The target is an ImmA/IrrE family metallo-endopeptidase from Eubacteriales: MSLCEVVEKDSVIAELVDLGKRKDLEIIIKPFKSRARGLMVGKTIAIRKGLSIEEMRYTLAHEMAHAYLHSDKGNTIFSEKHSEYEEQADRAAMMLLDLLEKKKALN

The starting nanobody, numbered sequentially along the chain, is: EVQLVESGGGVVQPGGSLRLSCAASGSIPSLYSMAWYRQAPGKQRELVALITASGNTYSADSVKGRFTISRVNAKDTVYLQMNSLRPEDTALYYCYMLYVDDSRLLEYWGQGTLVTVSS

Here is the predicted structure of the unmutated complex.
């Protein structure tokens, strides 16, 4: 399923994509050689092909949290604080998804 | 524009308790999440606890079981009940608000309230 098709089917993912556009981020779906569900390199967020809608929501929200909270840290995978940044991104993703899902439910 | 004002910080002995308050004012959105962060001298700011717009909560492992976040929506106020305080809890505690407005992710920070835990 292409990104365009997913955006048409799911308003939460559509809003996550819009948030990415405002941060000048490119979002792509591609097969991964690793087990990772997503990653951000520079201004590109890559999402693993074949994720469920729920997995894609979480993965995008997690990468979006990195873009908004850790944008001045660069690539954090080699930082001594990497696990700390991943935890912060997970928690921010929780808040972001709750906001978007609650907004959808009220409309 | 939203303003966040923290209060309730102070000096307390180990094992003591404090309750922090954060009042939001200004153009407050109808849906928002709140959190407490802290920053100890020489350290990065870290998430302590959060409460989502739906009322779900999370606490960092270092404070789990000791700190409780709660929220009174009618007052746009969030609280952090801090029990069994330890010297390592000494930090400047910041209130944080997150919301989404027309494809913008917006965050607001308070100015912080100091908590010092020492004998």

All structures and binding effects here are computed by a model, not measured.

The first mutant is S54L+N56I, in CDR2. S54 hydrogen-bonds to the target's D98 through both side chain and backbone, while N56 grazes the target's M94 and D98. The change seems to hurt predicted binding badly, and the model finds no convincing complex. Losing the serine hydroxyl beside an acid is a plausible cause, though N56I may contribute.

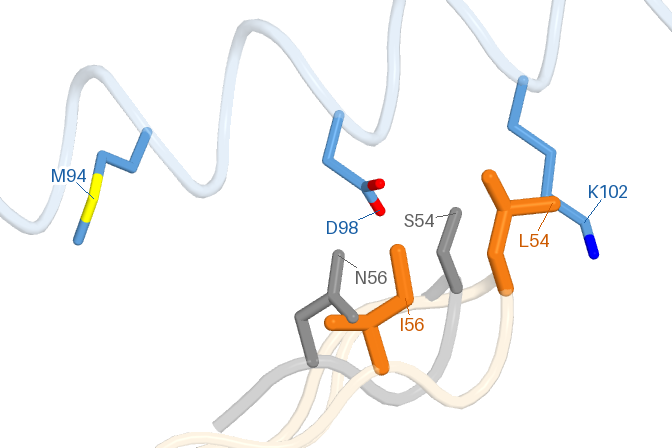
S54L+N56I near the target's M94, D98 and K102, with old side chains gray, new ones orange and target residues blue. These views use one predicted model apiece and draw its polar contacts as dashes; only those that persist from model to model count as bonds in the text.

S33Y+Y58E replaces a CDR1 serine resting on the target's M95 and a CDR2 tyrosine lying against its R91. The computed call is strongly unfavorable, with no reliable pose. Glutamate could in principle pair with arginine, but it gives up a broad ring, and tyrosine may be too big for position 33.

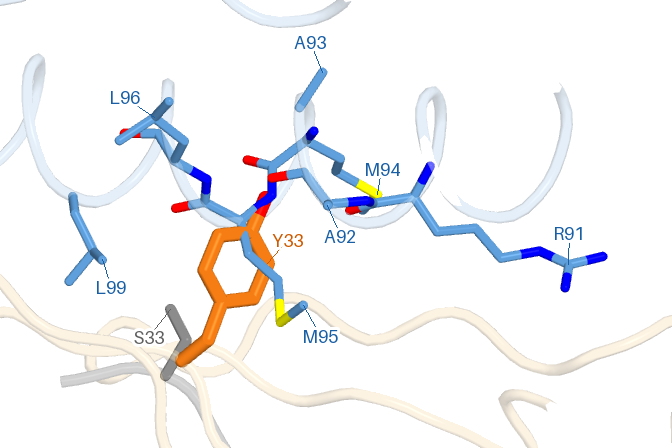
S33Y, overlaid on the reference pose, near the target's R91, M95 and L99.

S33R changes only that serine against the target's M95. It seems to diminish predicted affinity sharply, again leaving no trustworthy pose. A long, charged side chain probably has no room against this hydrophobic stretch of helix.

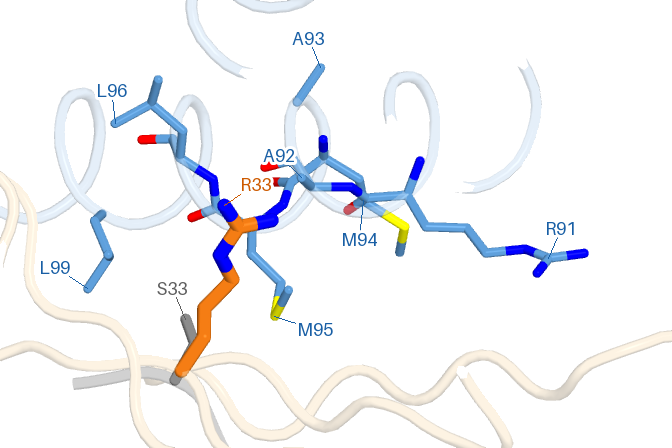
S33R, overlaid on the reference pose, near the target's M94, M95 and L99.

Y58W swaps the ring against the target's R91 for a larger one. Here's what it does in the model: it raises affinity. The tryptophan keeps R91 and also reaches the target's M94, probably because its wider face can cover both. This mutant becomes the reference, the design that further substitutions build on.

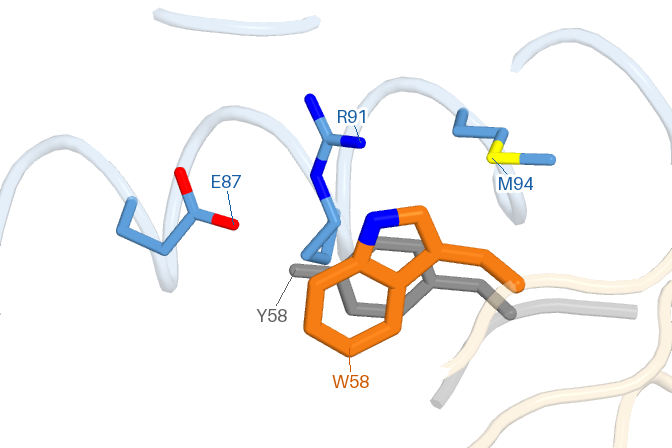
Y58W with the target's E87, R91 and M94.

L31R alters a CDR1 leucine nestled against the target's K102, K103 and L106. The change seems to do little to predicted binding, so the reference stays. Arginine still touches K102 and forms a salt bridge and a backbone hydrogen bond with the target's D98. Those gains may simply offset the packing lost at K103 and L106.

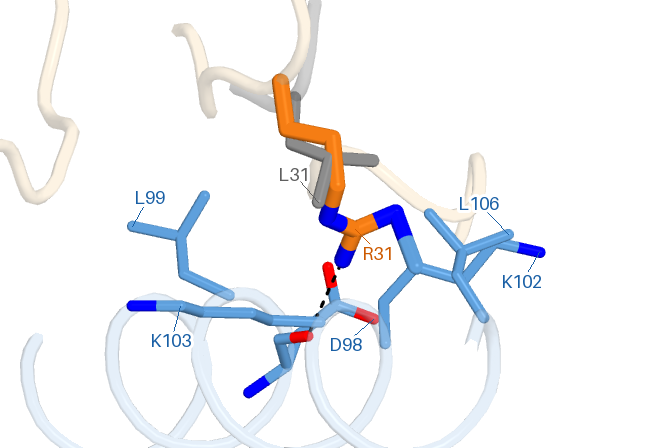
L31R with the target's D98, K102, K103 and L106.

Next comes Y32N+D102E+L105G. Y32 in CDR1 brushes the target's L99, while in CDR3, D102 makes a backbone hydrogen bond with the target's R22 and L105 leans on its Y68. The modelled verdict is unfavorable. The binder shifts, E102 finds no steady partner, G105 loses Y68, and the binder's L50 and W58 leave the target's M94. Removing the leucine may loosen an anchor, but no substitution is isolated here.

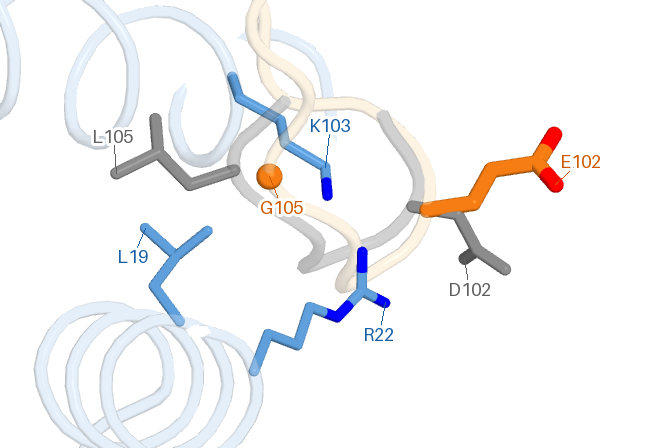
L105G and D102E, with the old binder overlaid on the new pose, near the target's L19, R22 and K103.

L50K targets a CDR2 leucine that touches the target's R91, M94 and M95. It seems to cut predicted affinity drastically, and no credible complex emerges. Lysine would likely bury a positive charge between methionines and next to an arginine.

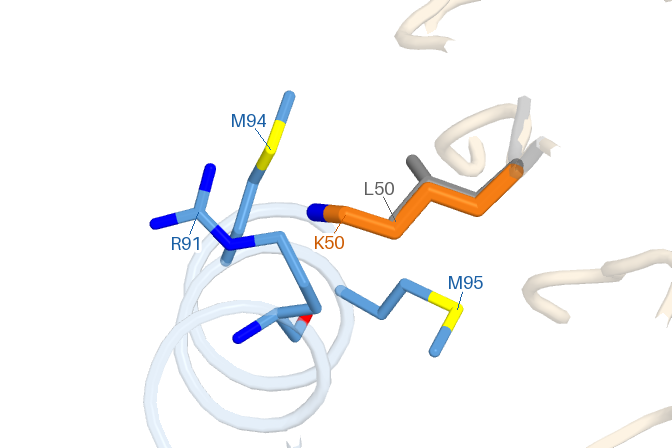
L50K, overlaid on the reference pose, with the target's R91, M94 and M95.

L98F+S103G+R104W reworks CDR3. L98 contacts the target's M95 and L99, S103 skims the helix around its D18, and R104 lies against its R22 despite their like charges. In the model, this lowers affinity. F98 adds the target's L96 and W104 keeps R22 without the repulsion, but W58 loses the target's M94. The contacts don't clearly explain the decline.

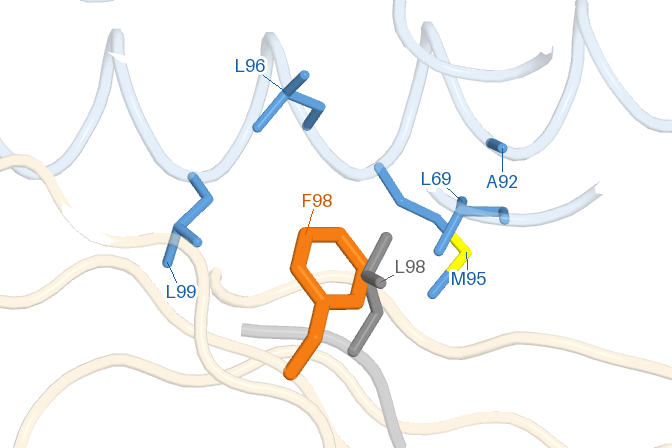
L98F with the target's M95, L96 and L99.

S30R+Y99L changes a CDR1 serine with no steady contact and a CDR3 tyrosine that only brushes the target's L99. The change seems to help predicted binding, and it becomes the reference. R30 grazes the target's L106, and the new leucine is as peripheral as the tyrosine was, so the reason for the gain is unclear.

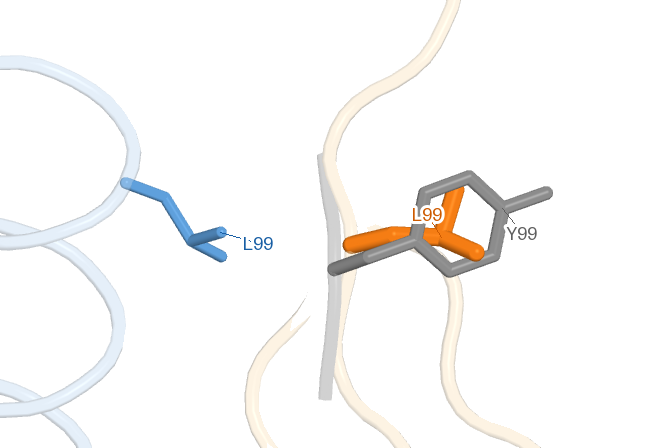
Y99L beside the target's L99.

S33A+L99Y+E107S trims the serine on the target's M95, restores the binder's tyrosine 99 near the target's L99, and replaces a CDR3 glutamate that grazes the target's Y68 and L69. The computed call is favorable, giving a new reference. A33 keeps M95, and the framework engages further: Y37 meets the target's Q88, while R45 and L47 form backbone hydrogen bonds with its Q88 and E84, respectively. Alanine may suit methionine better than serine does, though the credit can't be divided.

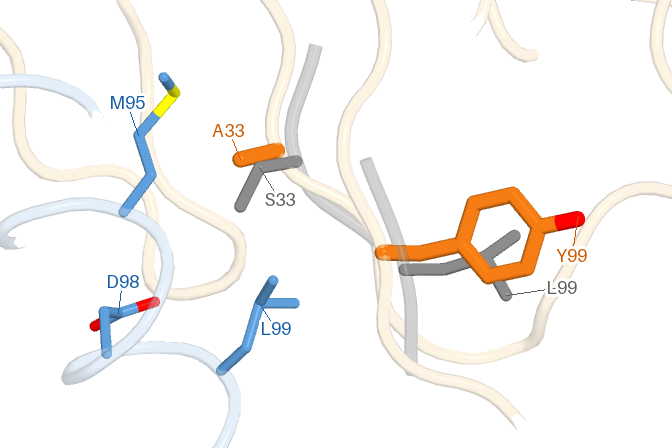
S33A and L99Y near the target's M95, D98 and L99.

T52S removes a single methyl group from a CDR2 threonine touching the target's M94, M95 and D98. It seems to diminish modelled affinity severely. Serine hydrogen-bonds to D98 but loses both methionines, and the framework's new hydrogen bonds disappear. The methyl probably fills a space that helps seat the whole binder.

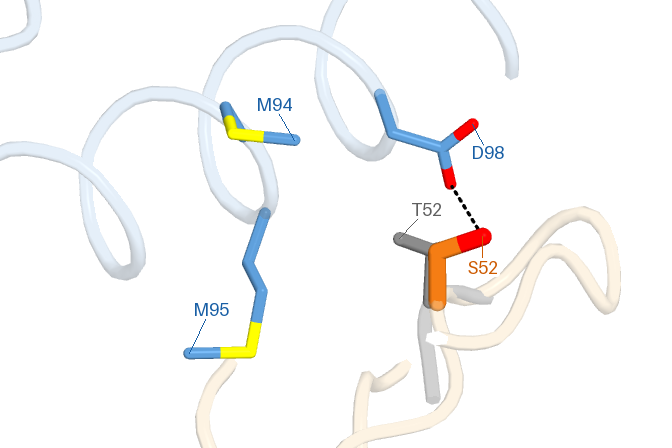
T52S with the target's M94, M95 and D98.

L50P+S54E changes the leucine against the target's R91, M94 and M95, along with the serine bonded to its D98. Here's the prediction: affinity falls a long way. Proline loses M94, glutamate trades D98 for a salt bridge with the target's K102, and the framework contacts rearrange. Proline may distort the strand, and an acid is a poor neighbor for D98.

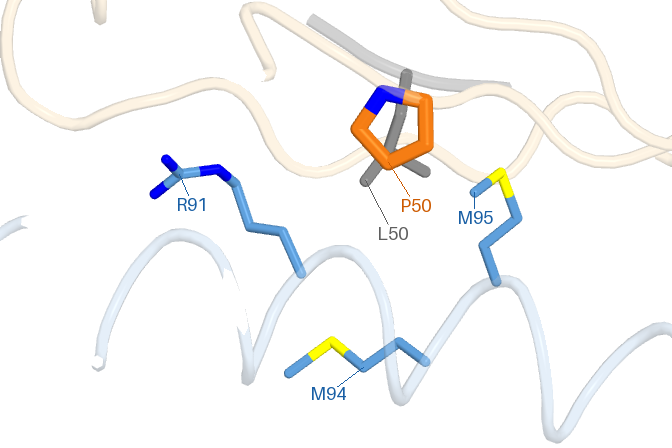
L50P with the target's R91, M94 and M95.

L31V shortens the leucine against the target's K102, K103 and L106. The change seems to hurt predicted binding greatly, with no dependable pose. Since arginine is tolerated here, reach may matter more than hydrophobicity, or valine's branching near the backbone may disturb the loop.

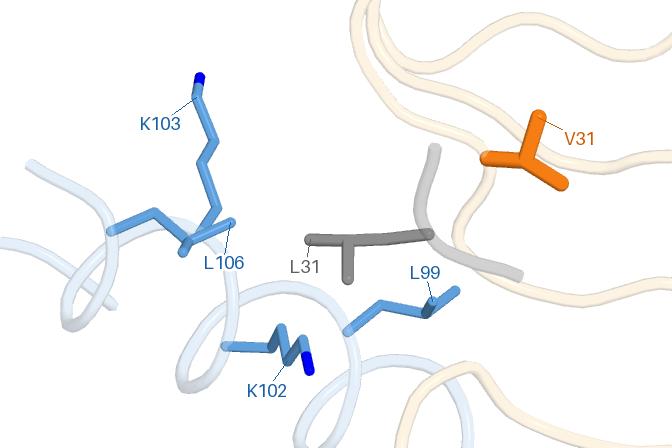
L31V with the target's K102, K103 and L106.

Y96I+L105Q replaces a CDR3 tyrosine that lightly touches the target's L69 and M95, and the leucine against its Y68 and L96. The modelled call is heavily unfavorable. I96 only grazes L69, Q105 holds no steady contact, and the framework contacts shift. Like the earlier glycine mutant, this suggests that position 105 needs hydrophobic packing, though neither tests it alone.

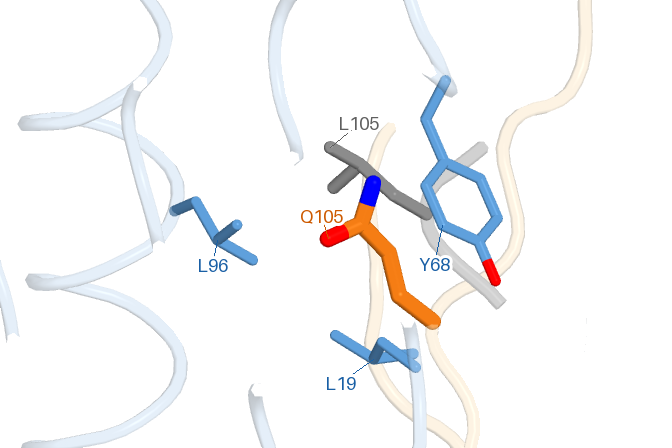
L105Q near the target's L19, Y68 and L96.

A33V+T52N alters two residues that touch the target's M95, with T52 also meeting its M94 and D98. The pair seems to weaken predicted affinity drastically, and the model cannot place the binder with confidence. Valine may crowd position 33, while asparagine lacks threonine's methyl. Either could be enough.

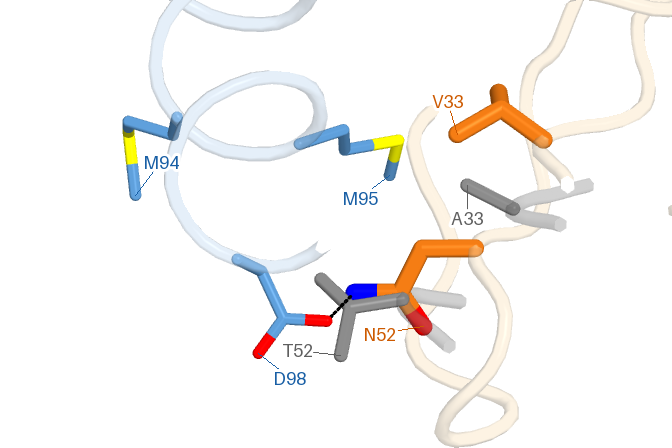
T52N and A33V with the target's M94, M95 and D98.

R30G+L50F+T57P changes an arginine that now has no steady contact, the leucine against the target's R91, M94 and M95, and a CDR2 threonine grazing its M94. In the model, it lowers affinity steeply. F50 keeps the leucine's partners, but P57 loses touch, T52 leaves M94, and some framework contacts go. The bulkier ring may displace its neighbors, or glycine and proline may reshape the loops.

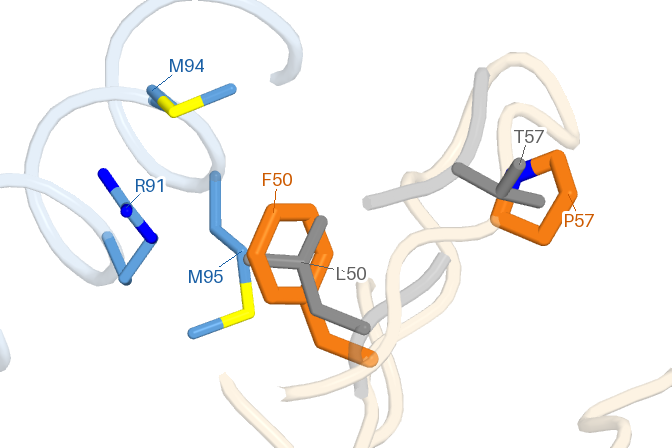
L50F and T57P near the target's R91, M94 and M95.

S54I+R104D+L105F replaces the serine bonded to the target's D98, the arginine beside its R22, and the leucine against its Y68 and L96. The change seems to hurt predicted binding badly, leaving no convincing pose. Aspartate should suit R22, but any benefit may be swamped by losing the serine hydroxyl or enlarging the leucine.

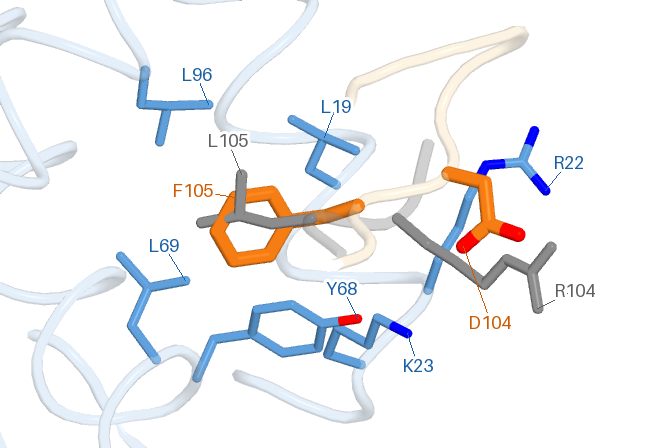
L105F and R104D near the target's R22, Y68 and L96.

The best design is the reference reached with S33A+L99Y+E107S, which differs from the start by S30R+S33A+Y58W+E107S. It is predicted to bind far better than the starting nanobody, with a confidently modelled interface: EVQLVESGGGVVQPGGSLRLSCAASGSIPRLYAMAWYRQAPGKQRELVALITASGNTWSADSVKGRFTISRVNAKDTVYLQMNSLRPEDTALYYCYMLYVDDSRLLSYWGQGTLVTVSS

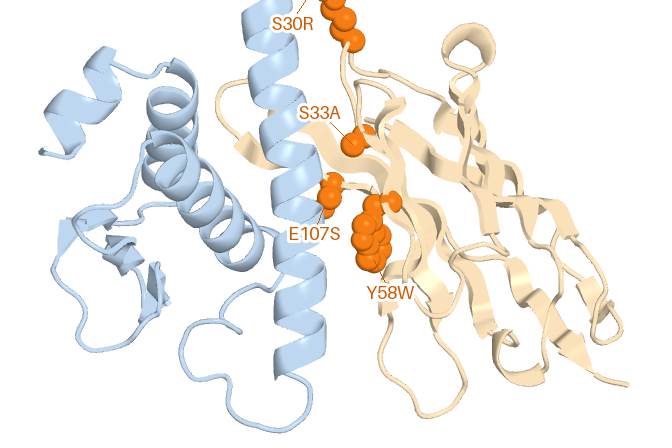
The final complex, with the target pale blue, the binder pale orange and side chains that differ from the start as orange spheres.

The predictions favor a close, mostly hydrophobic fit to the target's helix around R91, M94 and M95. On the binder, that means a small residue such as alanine at 33, leucine at 50, threonine at 52 and a broad tryptophan at 58. Serine at 54 supplies hydrogen bonds to the target's D98, and every mutant replacing it fares far worse, though each carries other substitutions.

Around that core, the model prefers a side chain with reach at 31, leucine or arginine, toward the target's K102. It also appears to prefer leucine at 105, against the target's Y68 and L96, and a framework seated on the target's E84 and Q88.

The predictions argue against bulk at 33, positive charge at 50, and shortening 31 or 52. They also give little reason to chase salt bridges at the expense of existing contacts: those made by the binder's R31 and E54 come with no overall gain.